# Nanobody swaps at the surface of an algal globin

The target is a globin domain-containing protein from the Closterium peracerosum-strigosum-littorale complex, possibly shown here as just one domain.

Target sequence: MGSLGSSGAAEFILPSEQVQLIKDSFKAKIQADVPYHAMTLFINLFKIVPEAKGLISMTRDYTGPMRENKALQAHATTVLKKVVNIATNLDKEKQVEMYRTSLATLGGRHIGYGVKLKHAAKLRDAFVLTIANAMGDTWRGDVEAAWIAAYDAIEQMFVVGLVGLAAPK

Starting nanobody (VHH): QVQLVESGGGLVQPGGSLRLSCAASGFIIGRASMYWVRQAPGKGPEWLSHMSAGSGDTKYTDSVKGRFTISRDNAKNTLYLQMNSLKPDDTAVYYCVAIIRLGPLQVYWGQGTQVTVSS

A model of the two together, with the target as the first chain:
């Protein structure tokens, strides 16, 4: 009797048509100014969960206008670019297999920062609000469903690590 | 309310077998990403096995591959862990854990069931 093993990636794979909706809408509405939208994401997060400022070293002791915080802008830009890069490759099984490991590792590192499951839930709300605002009048059912499906897959892969359930190597 | 209840633990001699059950209520088990985790006294939790939502693809940590088998019965809404060739090092409290999106993403732990492998 052998052990049962598999990739588990199928749970996070999106249909290519949803990935294409994300690619097209990102190009049309976000790509021209990723730093602006990335900062909007974190500003929306801080409106929804103000204590998150204390969890992020770049904002913990910052007293100026948040949009002028260049250290946060650099970090936020990296975060949004990573999310979009993953989201636009969720139709590729081998890529999803790699993301399961890398996002779980990243989630685990956030334990030490004091990030909890409740903060991940609020980041989702901030993300959806940010993308919806960027899309404006083009925020519609299929585009909305595609972005939410992509973010939900990314969040779950991250949360696996955040709650200590990452598979050992 | 969501609940996970483990059962089937107990005292067994080395080389023996046990089958753990995790009965789920409040959600459909096939829609959840399911895990078995154990915790030995004085140690941190050890991830053992995973079964993906939907497809039910499985993955195991090296120390249990070939000895433990995760399975799911969707009709009974129950997860299982068949444990064969048990060793004293397998002594721990065994937990099932579910990750499922019910609106926000939720993580549920069972109460645990004690497994003791001793001659």
């Amino acid at each position: 009797m052998g052990s049962l093993g598999s990739s588990g990636a199928a749970e996070f794979i999106l249909p290519s048509e949803q990935v294409q909706l994300i690619k097209d809408s990102f190009k049309a509405k976000i790509q021209a100014d990723v730093p602006y939208h990335a900062m909007t994401l974190f500003i929306n997060l801080f409106k929804i969960v103000p204590e998150a400022k204390g969890l992020i070293s770049m904002t913990r002791d910052y007293t100026g206008p948040m949009r002028e915080n260049k250290a946060l802008q650099a970090h936020a830009t990296t975060v949004l670019k990573k999310v979009v890069n993953i989201a636009t490759n969720l139709d590729k099984e081998k890529q999803v297999e790699m993301y399961r490991t890398s996002l779980a590792t990243l989630g685990g590192r956030h334990i030490g920062y004091g990030v909890k499951l409740k903060h991940a839930a609020k980041l989702r709300d901030a993300f959806v609000l940010t993308i919806a605002n960027a899309m404006g009048d083009t925020w519609r059912g299929d585009v909305e469903a595609a972005w939410i499906a992509a973010y939900d897959a990314i969040e779950q892969m991250f949360v696996v690590g955040l709650v200590g359930l990452a598979a050992p190597k | 309310q969501v609940q996970l209840v483990e059962s089937g633990g107990g005292l067994v001699q080395p080389g023996g077998s046990l089958r753990l059950s995790c009965a789920a209520s409040g959600f459909i088990i096939g829609r959840a990403s399911m895990y078995w985790v154990r915790q030995a006294p004085g140690k941190g939790p050890e991830w053992l096995s995973h079964m993906s939502a939907g497809s039910g693809d499985t993955k195991y940590t090296d120390s249990v591959k070939g000895r433990f088998t995760i399975s799911r019965d969707n009709a009974k809404n129950t997860l299982y862990l068949q444990m064969n060739s048990l060793k004293p090092d397998d002594t721990a409290v065994y937990y099932c854990v579910a990750i499922i999106r019910l609106g926000p993403l939720q993580v549920y732990w069972g109460q645990g069931t004690q497994v003791t492998v001793s001659s």

Numbering runs sequentially along each chain, not by an antibody scheme. All structures and all gains or losses in binding are computed predictions, unchecked by experiment.

The site combines helices with loops near both ends of the target. Target Leu117, Val159, Val160, Val163 and Leu165 form a hydrophobic patch, covered largely by the nanobody's third binding loop, CDR3. Beside it, target Asp152 and Glu155 pair with nanobody Arg101. CDR2 faces the target's N-terminal loop, which carries Glu11, and its helical Arg100.

Each variant is built on the best design so far and compared with it.

## 1. Ile28Thr/Ser52Asp

With Ile28Thr in CDR1 and Ser52Asp in CDR2, the modelled interaction gets stronger. Nanobody Ser52 rests against target Glu11. Asp52 keeps that contact, reaches target Gly8 and forms a salt bridge with target Arg100. This attraction plausibly outweighs the cost of placing a negative charge near Glu11.

Position 28 has no lasting contact before or after, although the swaps are not tested separately. Both are carried forward.

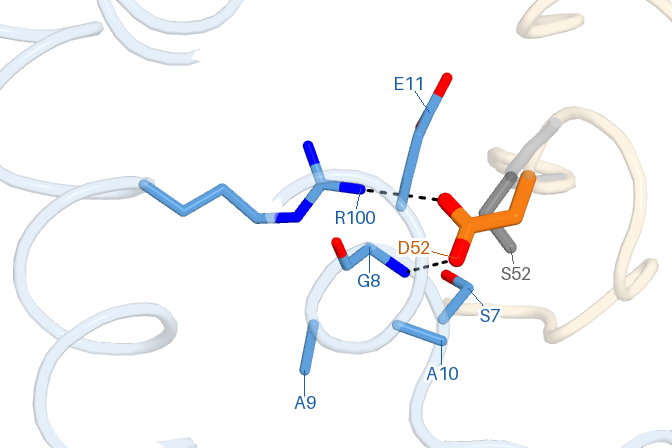
Ser52Asp is shown with the old side chain gray, the new one orange and target residues, including Gly8, Glu11 and Arg100, blue. Throughout, dashed lines are the polar contacts of just the one model drawn; the discussion ignores those that don't recur across predictions.

## 2. Asp52Leu/Leu105His

Pairing Asp52Leu with the CDR3 swap Leu105His makes the modelled interaction much weaker. The nanobody cannot be placed reliably, so only the old contacts offer clues. Leucine at 52 cannot keep the salt bridge to target Arg100. Nanobody Leu105 lies against target Glu155, Gln156 and Val159, where a flat, polar histidine may fit poorly. Either swap could be responsible, and neither is kept.

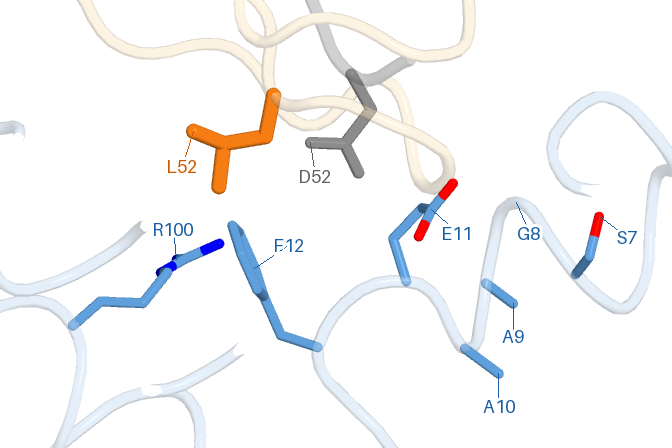
Asp52Leu is shown near target Gly8, Glu11 and Arg100.

## 3. Gly56Ser/Ile99Arg

Gly56Ser in CDR2 and Ile99Arg in CDR3 weaken the modelled interaction sharply and are dropped. Nanobody Gly56 has no regular partner, whereas Ile99 sits against target Gln156, Val160 and Leu165. Burying arginine on this largely nonpolar surface would strip water from its charge with little in return. That is a likely explanation, but the variant's binding geometry is uncertain.

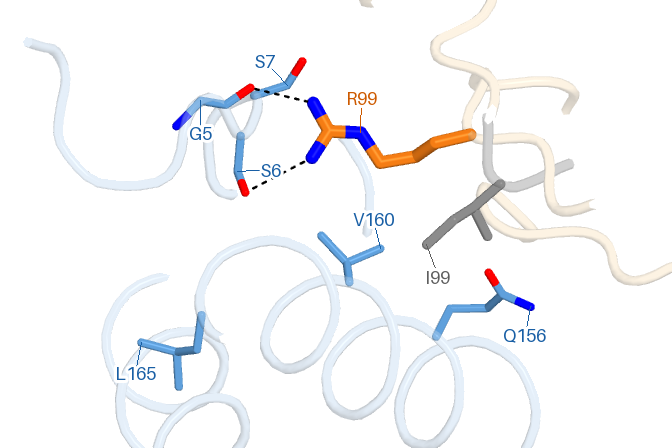
Ile99Arg appears with target Gln156, Val160 and Leu165.

## 4. Tyr35Phe/Leu105Arg

Combining Tyr35Phe in CDR1 with Leu105Arg gives a far weaker modelled interaction, with no dependable arrangement of the chains. In the starting complex, nanobody Tyr35 meets target Val160 and Leu165. Phenylalanine keeps the ring but loses the hydroxyl.

Arginine at 105 might seem a match for target Glu155, yet it replaces a hydrophobic partner for target Val159. The two effects cannot be separated, and both swaps are discarded.

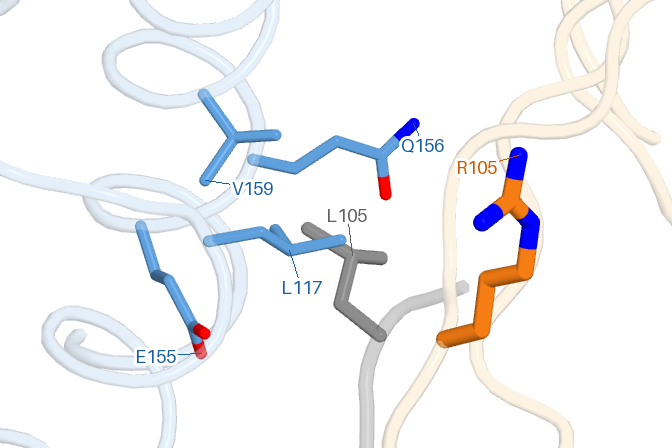
Leu105Arg is overlaid on the earlier design's pose, beside target Leu117, Glu155, Gln156 and Val159.

## 5. Asp52Arg/Val107Ile

After Asp52Arg and the CDR3 swap Val107Ile, the modelled interaction is much weaker. Reversing the charge at 52 could attract target Glu11, but would turn the salt bridge with target Arg100 into repulsion. Nanobody Val107 touches target Leu117 and Val163, where the larger isoleucine might be crowded. Without a trustworthy structure, both ideas remain inferences. Neither swap is retained.

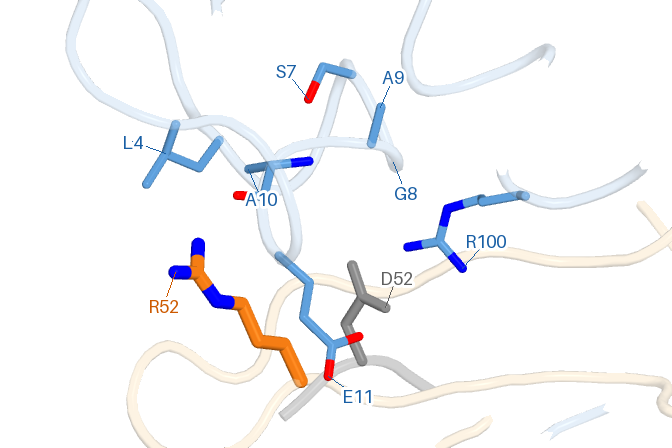
Asp52Arg is drawn with target Gly8, Glu11 and Arg100.

## 6. Lys59Gln

On its own, Lys59Gln in CDR2 makes the modelled interaction weaker. Nanobody Lys59 lies near target Arg100 in the starting complex, so removing its positive charge could look helpful. In the best design so far, however, it only grazes target Ser7, and glutamine only grazes Arg100. Such faint contacts do not explain the loss. Lysine stays.

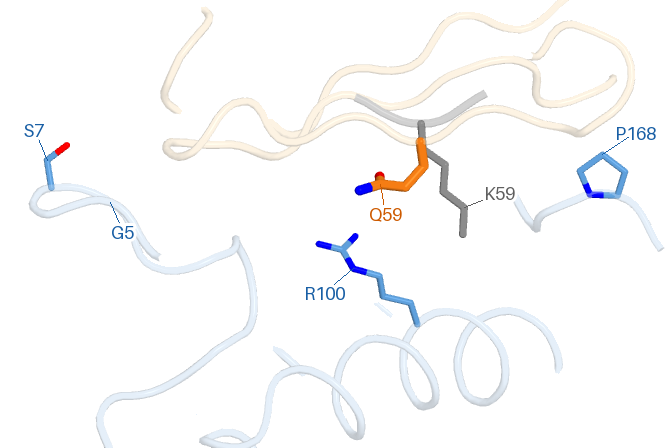
Lys59Gln is shown among target Gly5, Ser7, Arg100 and Pro168.

## 7. Asp57Trp/Pro104Glu

Asp57Trp in CDR2 and Pro104Glu in CDR3 together strengthen the modelled interaction. Nanobody Asp57 contacts target Ser7, while tryptophan spreads across target Gly2, Ser3, Leu4 and Ala10. Its broad ring may give this loop a surface to settle on. Nanobody Glu104 reaches target Ala121, where proline has no consistent contact.

The nanobody also shifts, and its Asp52 and Ser55 gain hydrogen bonds to the backbones of target Glu11 and Ala9, respectively. The gain belongs to the pair of swaps, and both are carried forward.

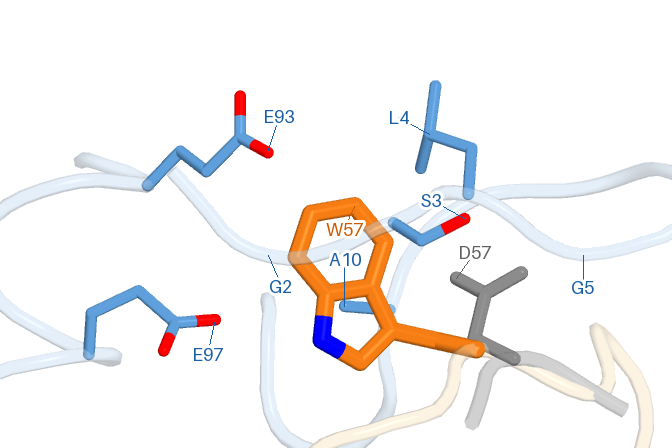
Asp57Trp appears beside target Gly2, Ser3, Leu4 and Ala10.

## 8. Thr58Ser/Leu105Pro

With Thr58Ser in CDR2 and Leu105Pro, the modelled interaction becomes far weaker, and no convincing complex emerges. Nanobody Thr58 forms a backbone-to-backbone hydrogen bond with target Ser3, which serine could in principle preserve. Proline is the likelier problem: it restricts the loop's backbone and lacks leucine's reach toward target Glu155, Gln156 and Val159. The pair is set aside.

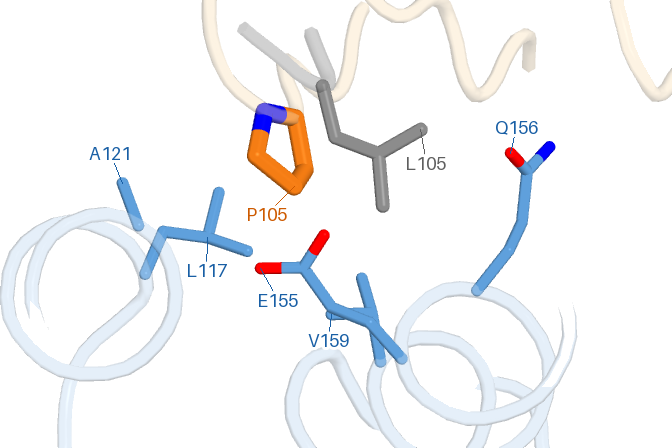
Leu105Pro is shown with target Glu155, Gln156 and Val159.

## 9. Ile99Leu

The single swap Ile99Leu yields a stronger modelled interaction and is kept. Leucine is as hydrophobic as isoleucine but branches farther from the backbone. Its own contacts are lighter: isoleucine presses against target Gln156, Val160 and Leu165, while leucine just brushes Gln156, Val159 and Val160.

Elsewhere, nanobody framework residue Trp47 gains a hydrogen bond to the backbone of target Leu165 and a contact with target Ala167, and nanobody Trp57 picks up target Ser7. Nanobody Ser33 and Asp52 lose their hydrogen bonds to target Glu11, and Asp52 also stops resting against it. The benefit may therefore come from how the wider interface settles.

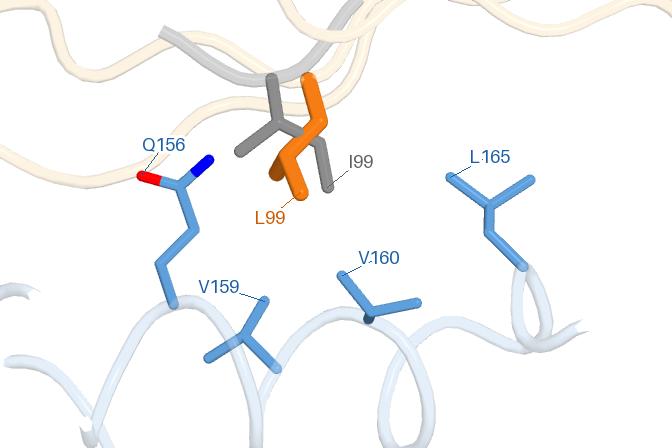
Ile99Leu is drawn with target Gln156, Val159, Val160 and Leu165.

## 10. Arg101Lys/Val107Ser

The CDR3 swaps Arg101Lys and Val107Ser leave the modelled interaction much weaker. Nanobody Arg101, though near target Arg124, forms salt bridges with target Asp152 and Glu155 and a hydrogen bond to the Asp152 backbone. Lysine keeps the charge but lacks the broad guanidinium group that probably spans these partners. Serine at 107 would also give up a hydrophobic contact with target Val163. The new geometry is unresolved, and both swaps are dropped.

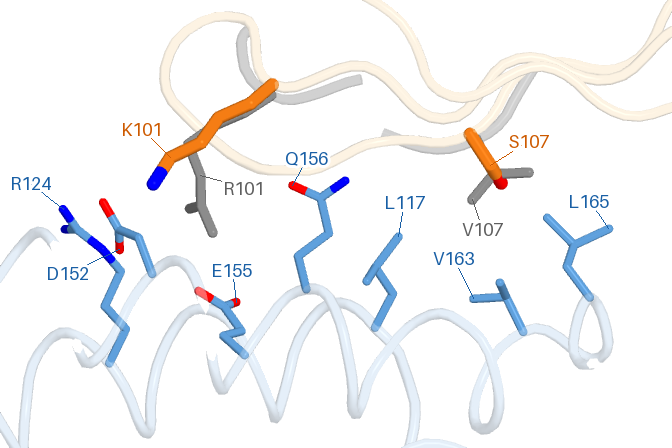
Arg101Lys/Val107Ser is overlaid on the earlier design's pose, near target Arg124, Asp152, Glu155 and Val163.

## 11. Ser33Asp/Arg101Lys

When Arg101Lys comes with Ser33Asp in CDR1, the modelled interaction again gets much weaker, and the nanobody has no reliable placement. Its Ser33 only skims target Gln156, but aspartate could bring an unpaired charge into the interface. The shared lysine swap strengthens the suspicion that target Asp152 and Glu155 favor arginine, though neither variant isolates it. The best design so far is unchanged.

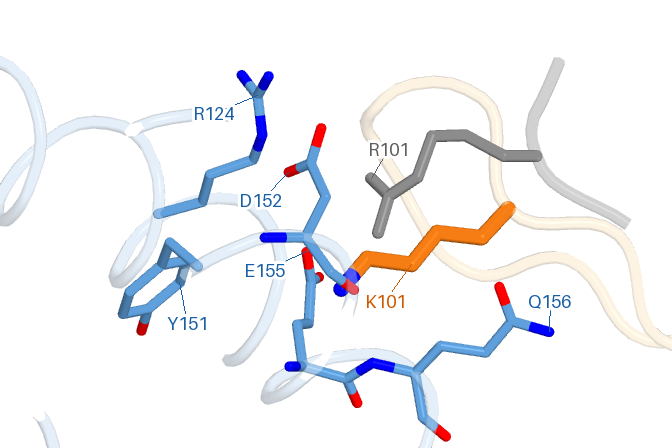
Arg101Lys is superimposed on the earlier design's pose, with target Arg124, Asp152 and Glu155.

## 12. Ser55Arg

Ser55Arg in CDR2 weakens the modelled interaction and is not kept. Serine lightly touches target Ser7 and Ala10, whereas arginine leans more fully on Ala10. Nanobody Asp52 and Leu99 also gain contact with target Glu11 and Gln156, respectively. These additions do not account for the decline. One possibility is the cost of confining a long, charged side chain without a salt bridge.

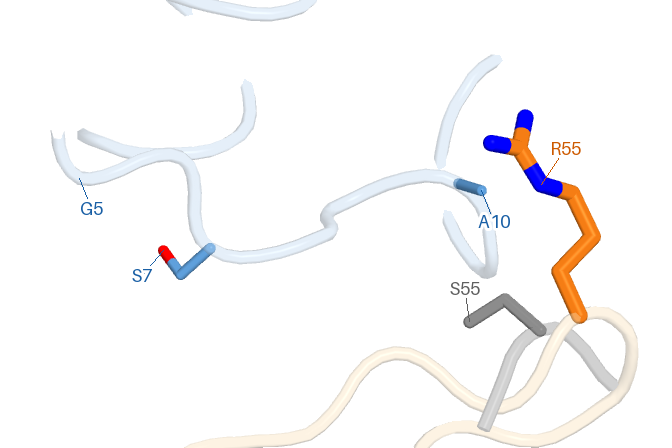
Ser55Arg is shown beside target Gly5, Ser7 and Ala10.

## 13. Gly56Asp/Leu105Ile

The variant Gly56Asp/Leu105Ile has a weaker modelled interaction. Position 56 still lacks a lasting partner, while isoleucine keeps leucine's contacts and adds target Leu117. Nanobody Tyr35 gains contact with target Val160, and nanobody Asp52 again touches target Glu11 and bonds to its backbone.

However, nanobody His50 loses its hydrogen bond to target Arg100, and nanobody Trp57 leaves target Ser7 and Gly8. Replacing a flexible glycine may distort CDR2, although either swap could contribute. Neither is carried forward.

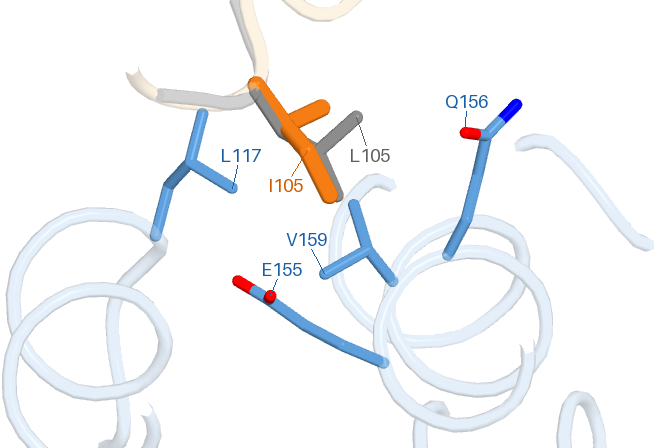
Leu105Ile appears with target Leu117, Glu155, Gln156 and Val159.

## 14. Trp57Asp/Leu99Ile

Trp57Asp/Leu99Ile restores two starting residues, and the modelled interaction gets weaker. Tryptophan's contact with target Ser7 and Gly8 gives way to aspartate's glancing touch on Ser3 and Gly5. Isoleucine again sits against target Gln156, Val160 and Leu165, but nanobody Trp47 loses its hydrogen bond to the Leu165 backbone, mirroring variant 9.

Gains elsewhere, including a salt bridge from nanobody Lys59 to target Glu97, apparently do not compensate. Trp57 and Leu99 stay in the nanobody.

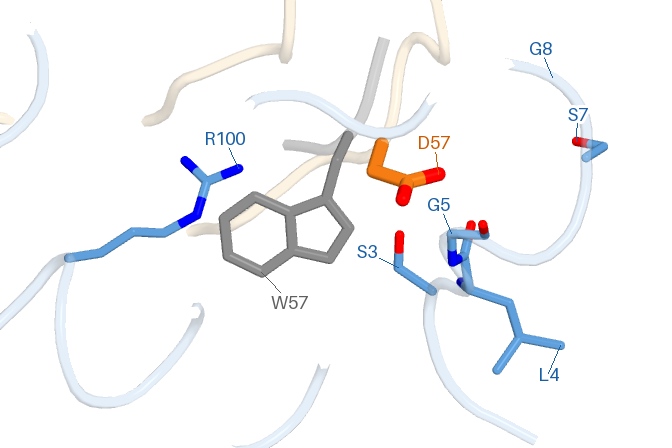
Trp57Asp is drawn with target Ser3, Gly5, Ser7 and Gly8.

## 15. Gln106Asn

With Gln106Asn in CDR3, the modelled interaction is essentially unchanged. Both the longer and the shorter amide make only marginal contact with target Leu117, suggesting that length matters little here. Nanobody Leu99 gains firmer contact with target Gln156 without evident benefit. Glutamine is retained.

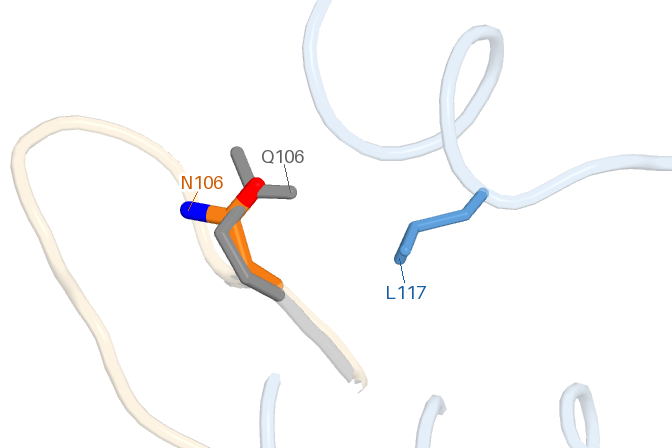
Gln106Asn is shown next to target Leu117.

## The final design and what the target favors

The best design overall carries Ile28Thr/Ser52Asp/Asp57Trp/Ile99Leu/Pro104Glu. Its modelled interaction is much stronger than the starting nanobody's, and its interface is predicted with confidence.

Final nanobody: QVQLVESGGGLVQPGGSLRLSCAASGFTIGRASMYWVRQAPGKGPEWLSHMDAGSGWTKYTDSVKGRFTISRDNAKNTLYLQMNSLKPDDTAVYYCVALIRLGELQVYWGQGTQVTVSS

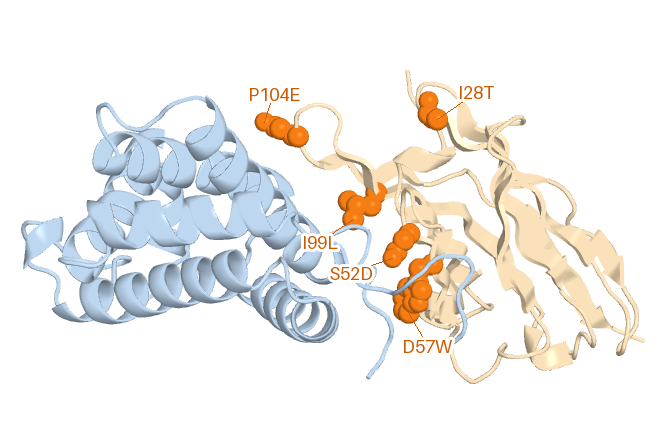
The whole final complex shows the target in pale blue, the nanobody in pale orange and the side chains that differ from the start as orange spheres.

Over the hydrophobic patch, the predictions favor nonpolar and aromatic side chains. Nanobody Tyr35, Trp47 and Val97 surround target Leu165, while nanobody Leu105 and Val107 cover target Val159 and Val163, respectively. Shape matters too, since leucine is preferred to isoleucine at nanobody position 99 despite its lighter contact.

At the charged sites, they favor nanobody Arg101 facing target Asp152 and Glu155, and nanobody Asp52 and His50 facing target Arg100. A large aromatic residue at nanobody position 57, against the target's N-terminal loop, is favored together with glutamate at 104, beside target Ala121.

The predictions argue directly against the nanobody swaps Lys59Gln and Ser55Arg. With less certainty, because these swaps come in pairs, they also discourage replacing nanobody Asp52, Gly56, Arg101 or Leu105, placing arginine at 99, or making position 107 polar.